Side-chain choices in a nanobody against a Streptomyces NIPSNAP family protein

Our target is a NIPSNAP family protein from Streptomyces, or possibly one domain of it. The site spans helices, strands and loops, and it offers a mixture of charged and hydrophobic side chains.

Target sequence: MITCVVKYVIDPAKTEAFERFGRRWMTLVDAHGGTHHGYYLPAEGASDEALALFSFPGLAEYEKYRGLFGRHPDFIEADRIRDESGCVLRYERTFMRPLDPDD

Starting nanobody: EVQLVESGGGLVQPGGSLTLSCAASGFTFSFRKMAWYRQAPGKKRELVAGILLLGGADYADSVKGRFTISRDNAKNSVYLQMNSLRAEDTAVYYCAAESEIEMPREPGYYWGQGTLVTVSS

Modelled complex:
Amino acid sequence: MITCVVKYVIDPAKTEAFERFGRRWMTLVDAHGGTHHGYYLPAEGASDEALALFSFPGLAEYEKYRGLFGRHPDFIEADRIRDESGCVLRYERTFMRPLDPDD
Amino acid sequence: EVQLVESGGGLVQPGGSLTLSCAASGFTFSFRKMAWYRQAPGKKRELVAGILLLGGADYADSVKGRFTISRDNAKNSVYLQMNSLRAEDTAVYYCAAESEIEMPREPGYYWGQGTLVTVSS
């Protein structure tokens, strides 16, 4: 199990577009071999930070998902929402391993 | 720090072959998409080939069928086999690694210093 952690810097004036982007991306991950754990938006504190977490069973499933970027129509549409609105100023993706509670 | 060191460039005759190598350090290589780009004098840098974590590859139309990208995750290395070389393949070739920090509308890459390939008789 590998978890993708995406930290976003967003434009606080464009949260509606970011929410539309995030809702689509949750569906894309779930449809293409992953499990999305949610988008987390500003409530108190910095107004421009957001977080998304999602997991894949391993690198093979992640690679299949990544192979769809720029090719699959639904990924292209989600990218268009993000890029045309300017709602994301930058993002950082890292990989983490989940801690198993039973082991 | 991220380091990418290209090697294998040189002078070759049309129709010849070269193998470029890129040794990577300073990051977890197996988690990164890798690519080769090239830049001819007076032109913008262009993608030649990209390779995903477990070997899924894609190619620019101009090199498809002639060039093969590969990677060895145990050696932290990516390779470009260039066959049937033509004069228009003359360029500085750059190894590139996917960055963990990206700007929308621009791919985030770390870049090597480049290796020159010259195809001339």

Numbering runs sequentially along each chain and follows no antibody scheme. The binder's CDR2 loop lies along the target helix bearing Leu59, Glu63 and Arg66, CDR3 meets the strand around Tyr91 and Arg93, and CDR1 touches both regions. All structures and binding effects here are computed, not measured, and may be mistaken.

We compare each mutant with the template, meaning the best design so far. An edit is carried forward only if it improves on that template.

Suppose we introduce E98D into CDR3, where Glu98 forms salt bridges with the target's Arg66 and Arg93. What happens to binding?

Prediction: It probably weakens, and the mutant cannot be placed reliably on the target. Aspartate keeps the charge but is one carbon shorter, so it may fail to reach the arginines.

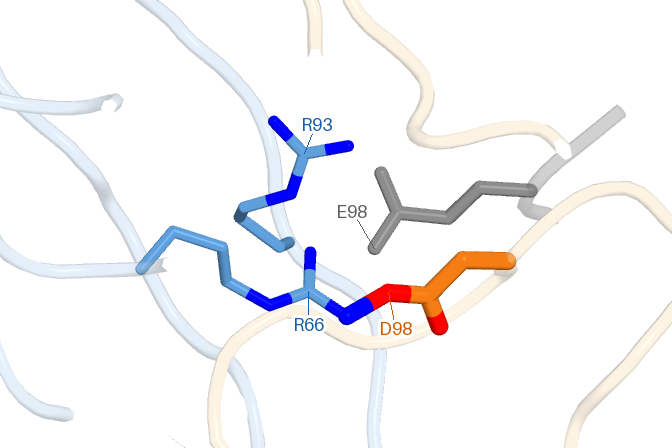
E98D beside target Arg66 and Arg93, with the old side chain gray, the new one orange and target residues blue. Here and below, any dashes link polar atoms that lie close in one sampled model; the text goes by what most predictions agree on, which may be fewer bonds.

In CDR2, Asp58 pairs with Arg71 on a target loop. If we introduce D58W, should we expect the binder to improve?

Prediction: No, expect a decline. No dependable model of the complex emerges. Tryptophan cannot form the salt bridge, and its bulk may also be hard to accommodate.

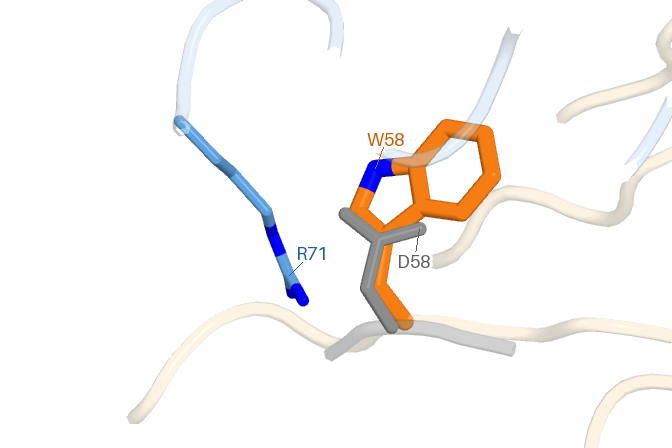
D58W with the target's Arg71.

Arg105 in CDR3 only grazes the target's Asp83. Would the R105K mutant bind better or worse than the template?

Prediction: Neither; about the same. Lysine makes no lasting contact with the target, which suggests that the arginine's glancing touch contributes little.

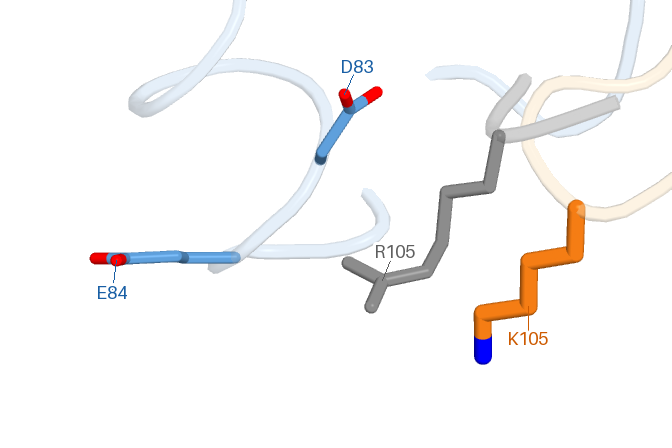
R105K near target Asp83 and Glu84.

Leu52 in CDR2 rests against Glu63 and Arg66 of the target helix. Can you tell whether L52N makes this a weaker binder?

Prediction: Yes, a weaker binder, with no well-defined position on the target. Even charged residues have hydrocarbon stems, and leucine probably covers these better than polar asparagine can.

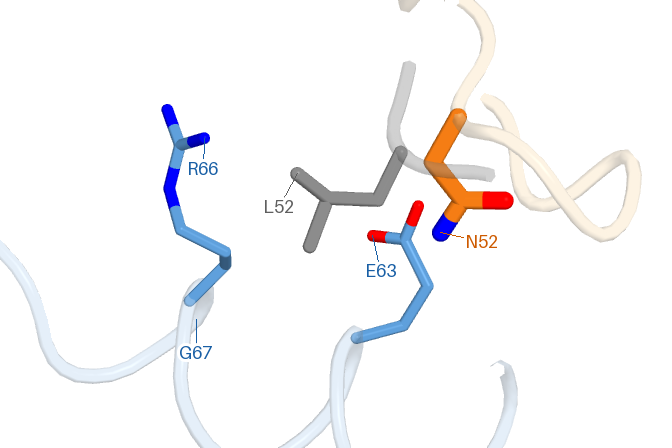
L52N alongside target Glu63, Arg66 and Gly67.

Does L52G, which removes that same leucine side chain from against Glu63 and Arg66, leave binding intact?

Prediction: No, it impairs binding, and the bound arrangement is again uncertain. Glycine offers nothing to fill the space and may also loosen the loop.

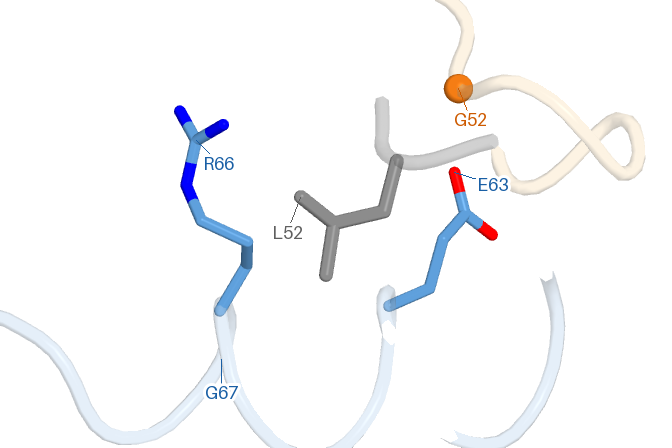
L52G with target Glu63, Arg66 and Gly67.

Suppose we return to the binder's Arg105, with its light touch on target Asp83, and make R105Y. What happens to binding?

Prediction: Probably little change at all. Tyrosine forms a hydrogen bond to the backbone of Asp83, so we see that an added contact need not bring an advantage.

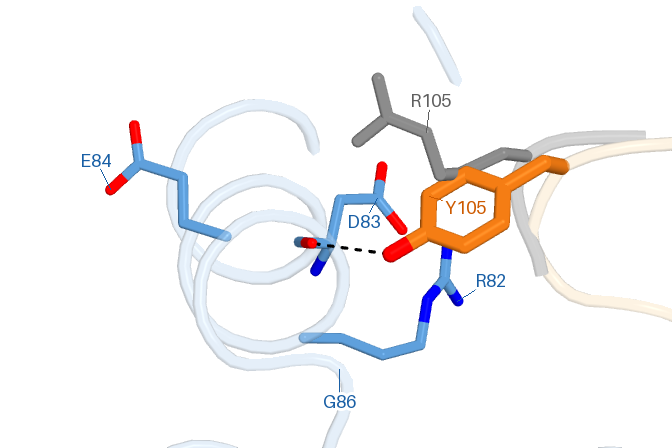
R105Y among target Arg82, Asp83, Glu84 and Gly86.

If we introduce E98Y, putting an aromatic ring where the binder's glutamate bridges target Arg66 and Arg93, should we expect an improvement?

Prediction: No, expect a decline. The mutant finds no convincing fit. A large neutral side chain is presumably a poor substitute for an acid between two positive charges.

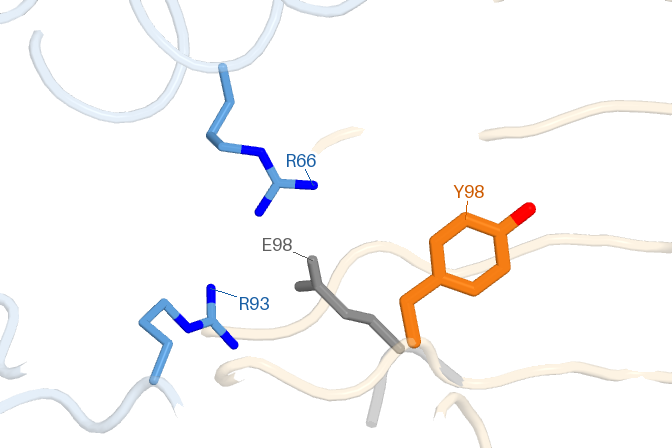
E98Y laid onto the template's pose, beside target Arg66 and Arg93.

Glu102 in CDR3 lies against the target's Tyr91, making a backbone-to-backbone hydrogen bond and a further hydrogen bond with it. Would the E102Q mutant bind better or worse than the template?

Prediction: Far better, and E102Q joins the template. Glutamine keeps the backbone pairing and the packing but loses the other hydrogen bond, so the contacts do not explain the gain. Perhaps a neutral amide is easier to shield from water, or sits more comfortably near the target's acidic Glu92.

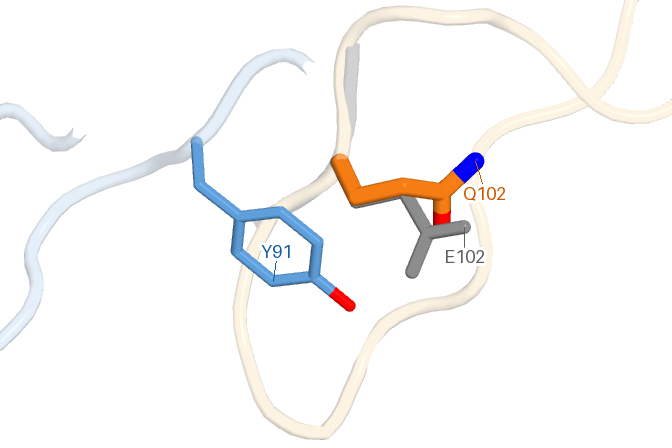
E102Q against the target's Tyr91.

Lys33 in CDR1 holds its positive charge close to that of the target's Arg66. Might K33I make this a weaker binder?

Prediction: Not weaker, just equivalent. Isoleucine settles against Arg66, while the binder's Leu52 loses its contact with that residue. Any relief from repulsion may be offset by this exchange.

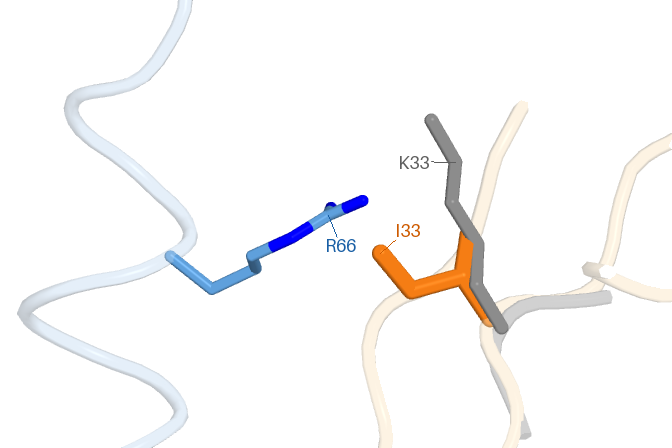
K33I next to the target's Arg66.

Gly56 in CDR2 hydrogen-bonds through its backbone to the target's Glu63. Does G56H leave binding intact?

Prediction: Yes, essentially untouched. Histidine preserves the bond and adds some packing against Glu63. The useful part of this position seems to be its backbone.

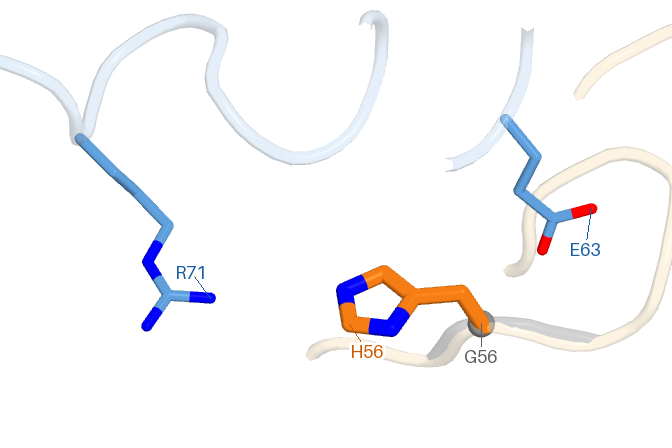
G56H with target Glu63 and Arg71.

Suppose we make E98Y again, now in the template carrying Gln102, replacing the acid that pairs with target Arg66 and Arg93. What happens to binding?

Prediction: It probably weakens a great deal, and no trustworthy placement is found. The gain at position 102 apparently cannot make up for losing this acid.

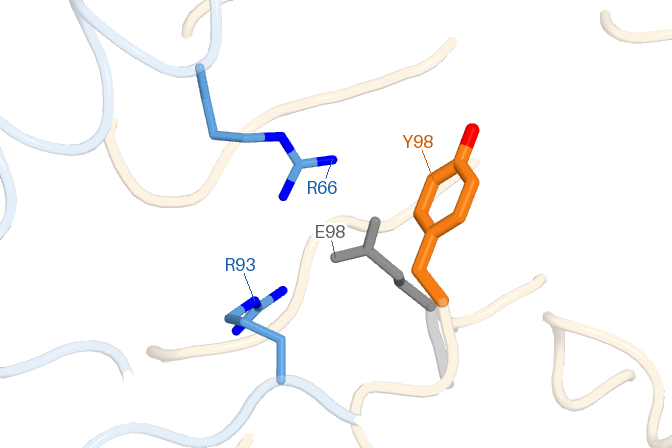
E98Y superimposed on the template's pose, with target Arg66 and Arg93.

Phe31 in CDR1 nestles against Leu59 of the target helix and Phe95 of the strand. If we introduce F31N, should we expect the binder to improve?

Prediction: No, expect a steep decline. Asparagine still touches Phe95 but no longer reaches Leu59. A large nonpolar ring probably spans this hydrophobic patch in a way that a small amide cannot.

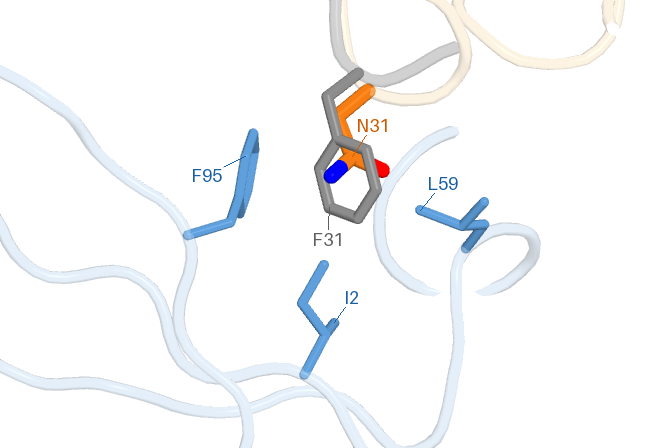
F31N among target Ile2, Leu59 and Phe95.

Glu100 in CDR3 leans on the target's Glu92 and pairs backbone to backbone with its Arg93. Would the E100K mutant bind better or worse than the template?

Prediction: Far worse. Lysine still touches Glu92, but the backbone hydrogen bond disappears and the binder shifts. A positive charge looks attractive beside Glu92, yet Arg93 is also close, and repulsion there may upset the pairing.

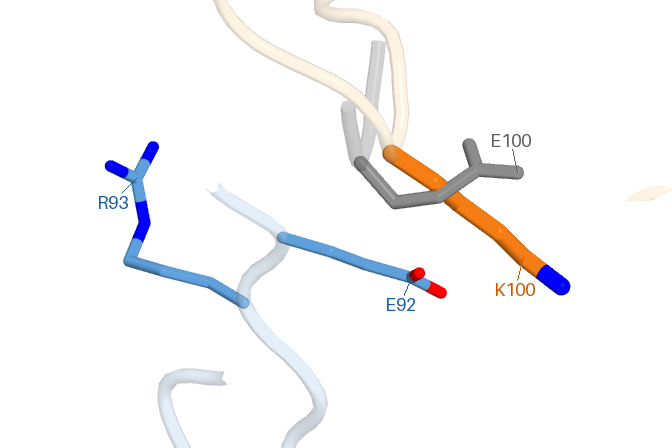
E100K beside target Glu92 and Arg93.

With Gln102 in place, the binder's Leu52 still lies against target Glu63 and Arg66. Would you say that L52G makes this template a weaker binder?

Prediction: Yes, a far weaker one, whose position on the target cannot be pinned down. As before, lost packing and a more flexible loop are plausible causes.

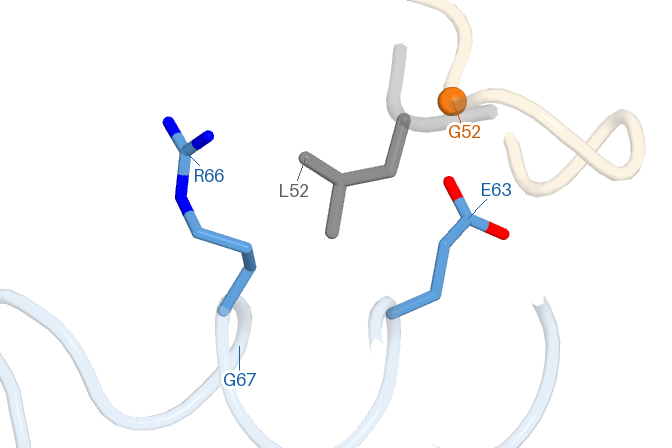
L52G shown by target Glu63, Arg66 and Gly67.

And does L52N, which exchanges that same leucine for an amide, leave this template's binding intact?

Prediction: No, it impairs binding. Asparagine touches target Glu63 but not Arg66. The binder's Leu54, Gly55 and Gly56 lose their backbone hydrogen bonds to Glu63, while Leu53 gains one. This suggests that Leu52 also helps hold the loop in shape around Glu63.

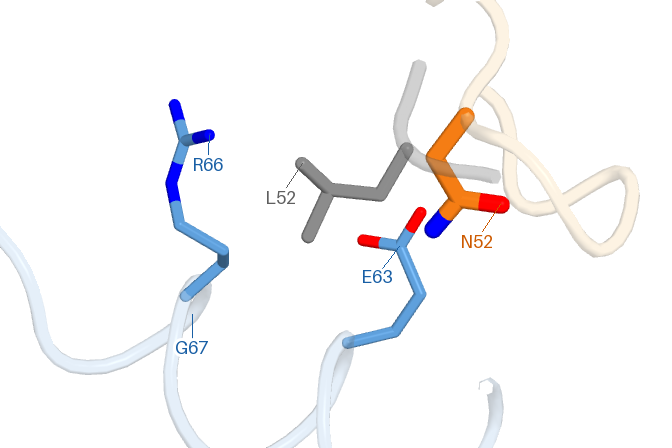
L52N shown by target Glu63, Arg66 and Gly67.

Suppose we introduce K33E, reversing the charge of the binder lysine that sits near target Arg66. What happens to binding?

Prediction: It likely improves, and K33E joins E102Q in the template. Glu33 lies against Arg66 and forms a salt bridge with it, while the binder's Glu98 gives up its own bridge to that arginine. The binder's Leu53 gains a backbone hydrogen bond to target Glu63 and contact with Phe95. Since isoleucine makes no real difference here, the benefit probably comes from supplying an opposite charge, beyond merely removing a like one.

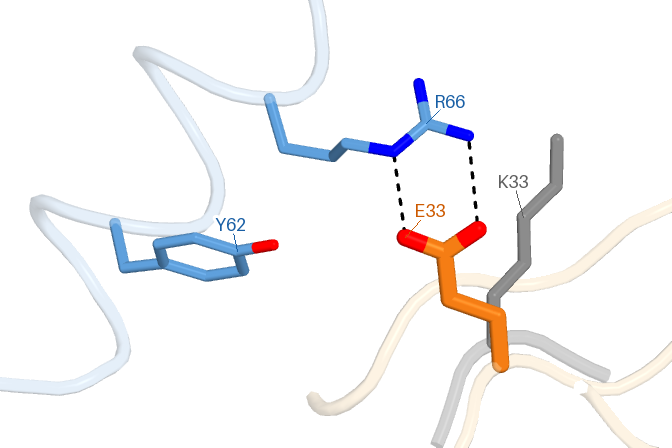
K33E with target Tyr62 and Arg66.

Ser30 in CDR1 has no persistent contact with the target. If we introduce S30I, should we expect the binder to improve?

Prediction: Yes, improvement is expected, and S30I enters the template. Isoleucine reaches the target's Leu59, probably extending the hydrophobic contact made by its neighbour Phe31.

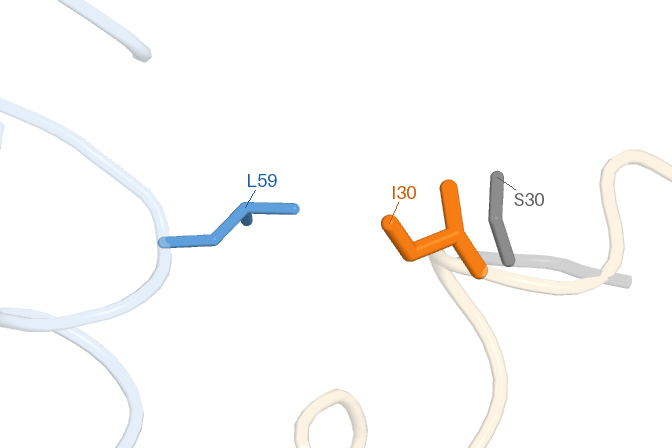
S30I next to the target's Leu59.

The binder's Gln102 rests on target Tyr91 and pairs with its backbone. Would the Q102N mutant bind better or worse than the template?

Prediction: Neither; about the same, so glutamine stays. Asparagine keeps both interactions, which suggests that a neutral amide of either length serves here.

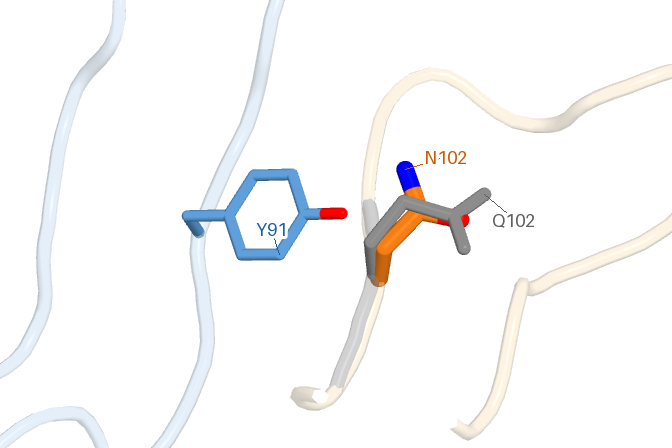
Q102N against the target's Tyr91.

The best design in this series carries S30I, K33E and E102Q. It is predicted to bind far better than the starting nanobody, and its interface is modelled with confidence.

Final sequence: EVQLVESGGGLVQPGGSLTLSCAASGFTFIFREMAWYRQAPGKKRELVAGILLLGGADYADSVKGRFTISRDNAKNSVYLQMNSLRAEDTAVYYCAAESEIQMPREPGYYWGQGTLVTVSS

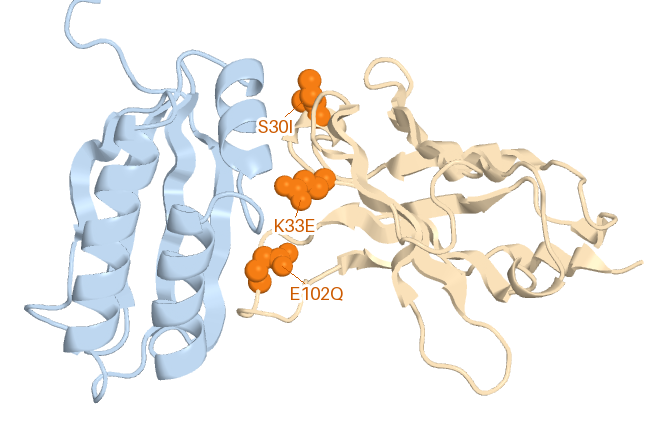
The whole final complex, with the target pale blue, the binder pale orange and the side chains changed by S30I, K33E and E102Q as orange spheres.

So what does this target want from a binder? Over its Leu59 and Phe95, the predictions favor substantial hydrophobic side chains, supplied by the binder's Ile30 and Phe31, with Leu53 and Leu54 alongside. They favor leucine at binder position 52, where it covers the target helix and appears to support the CDR2 backbone as it hydrogen-bonds to Glu63.

Opposite the target's arginines, the predictions favor acids: in the final model the binder's Glu33 pairs with Arg66, Asp58 with Arg71, and Glu98 with Arg93. Along the target strand, they favor keeping the backbone pairing, with glutamate at binder position 100 and a neutral amide at 102. Binder positions 56 and 105 tolerate the replacements tried without gaining from them.

The edits to avoid, as far as the predictions go, are those that put a small or polar residue at binder position 31 or 52, a bulky aromatic in place of the acid at 58 or 98, a shorter acid at 98, or a positive charge at 100.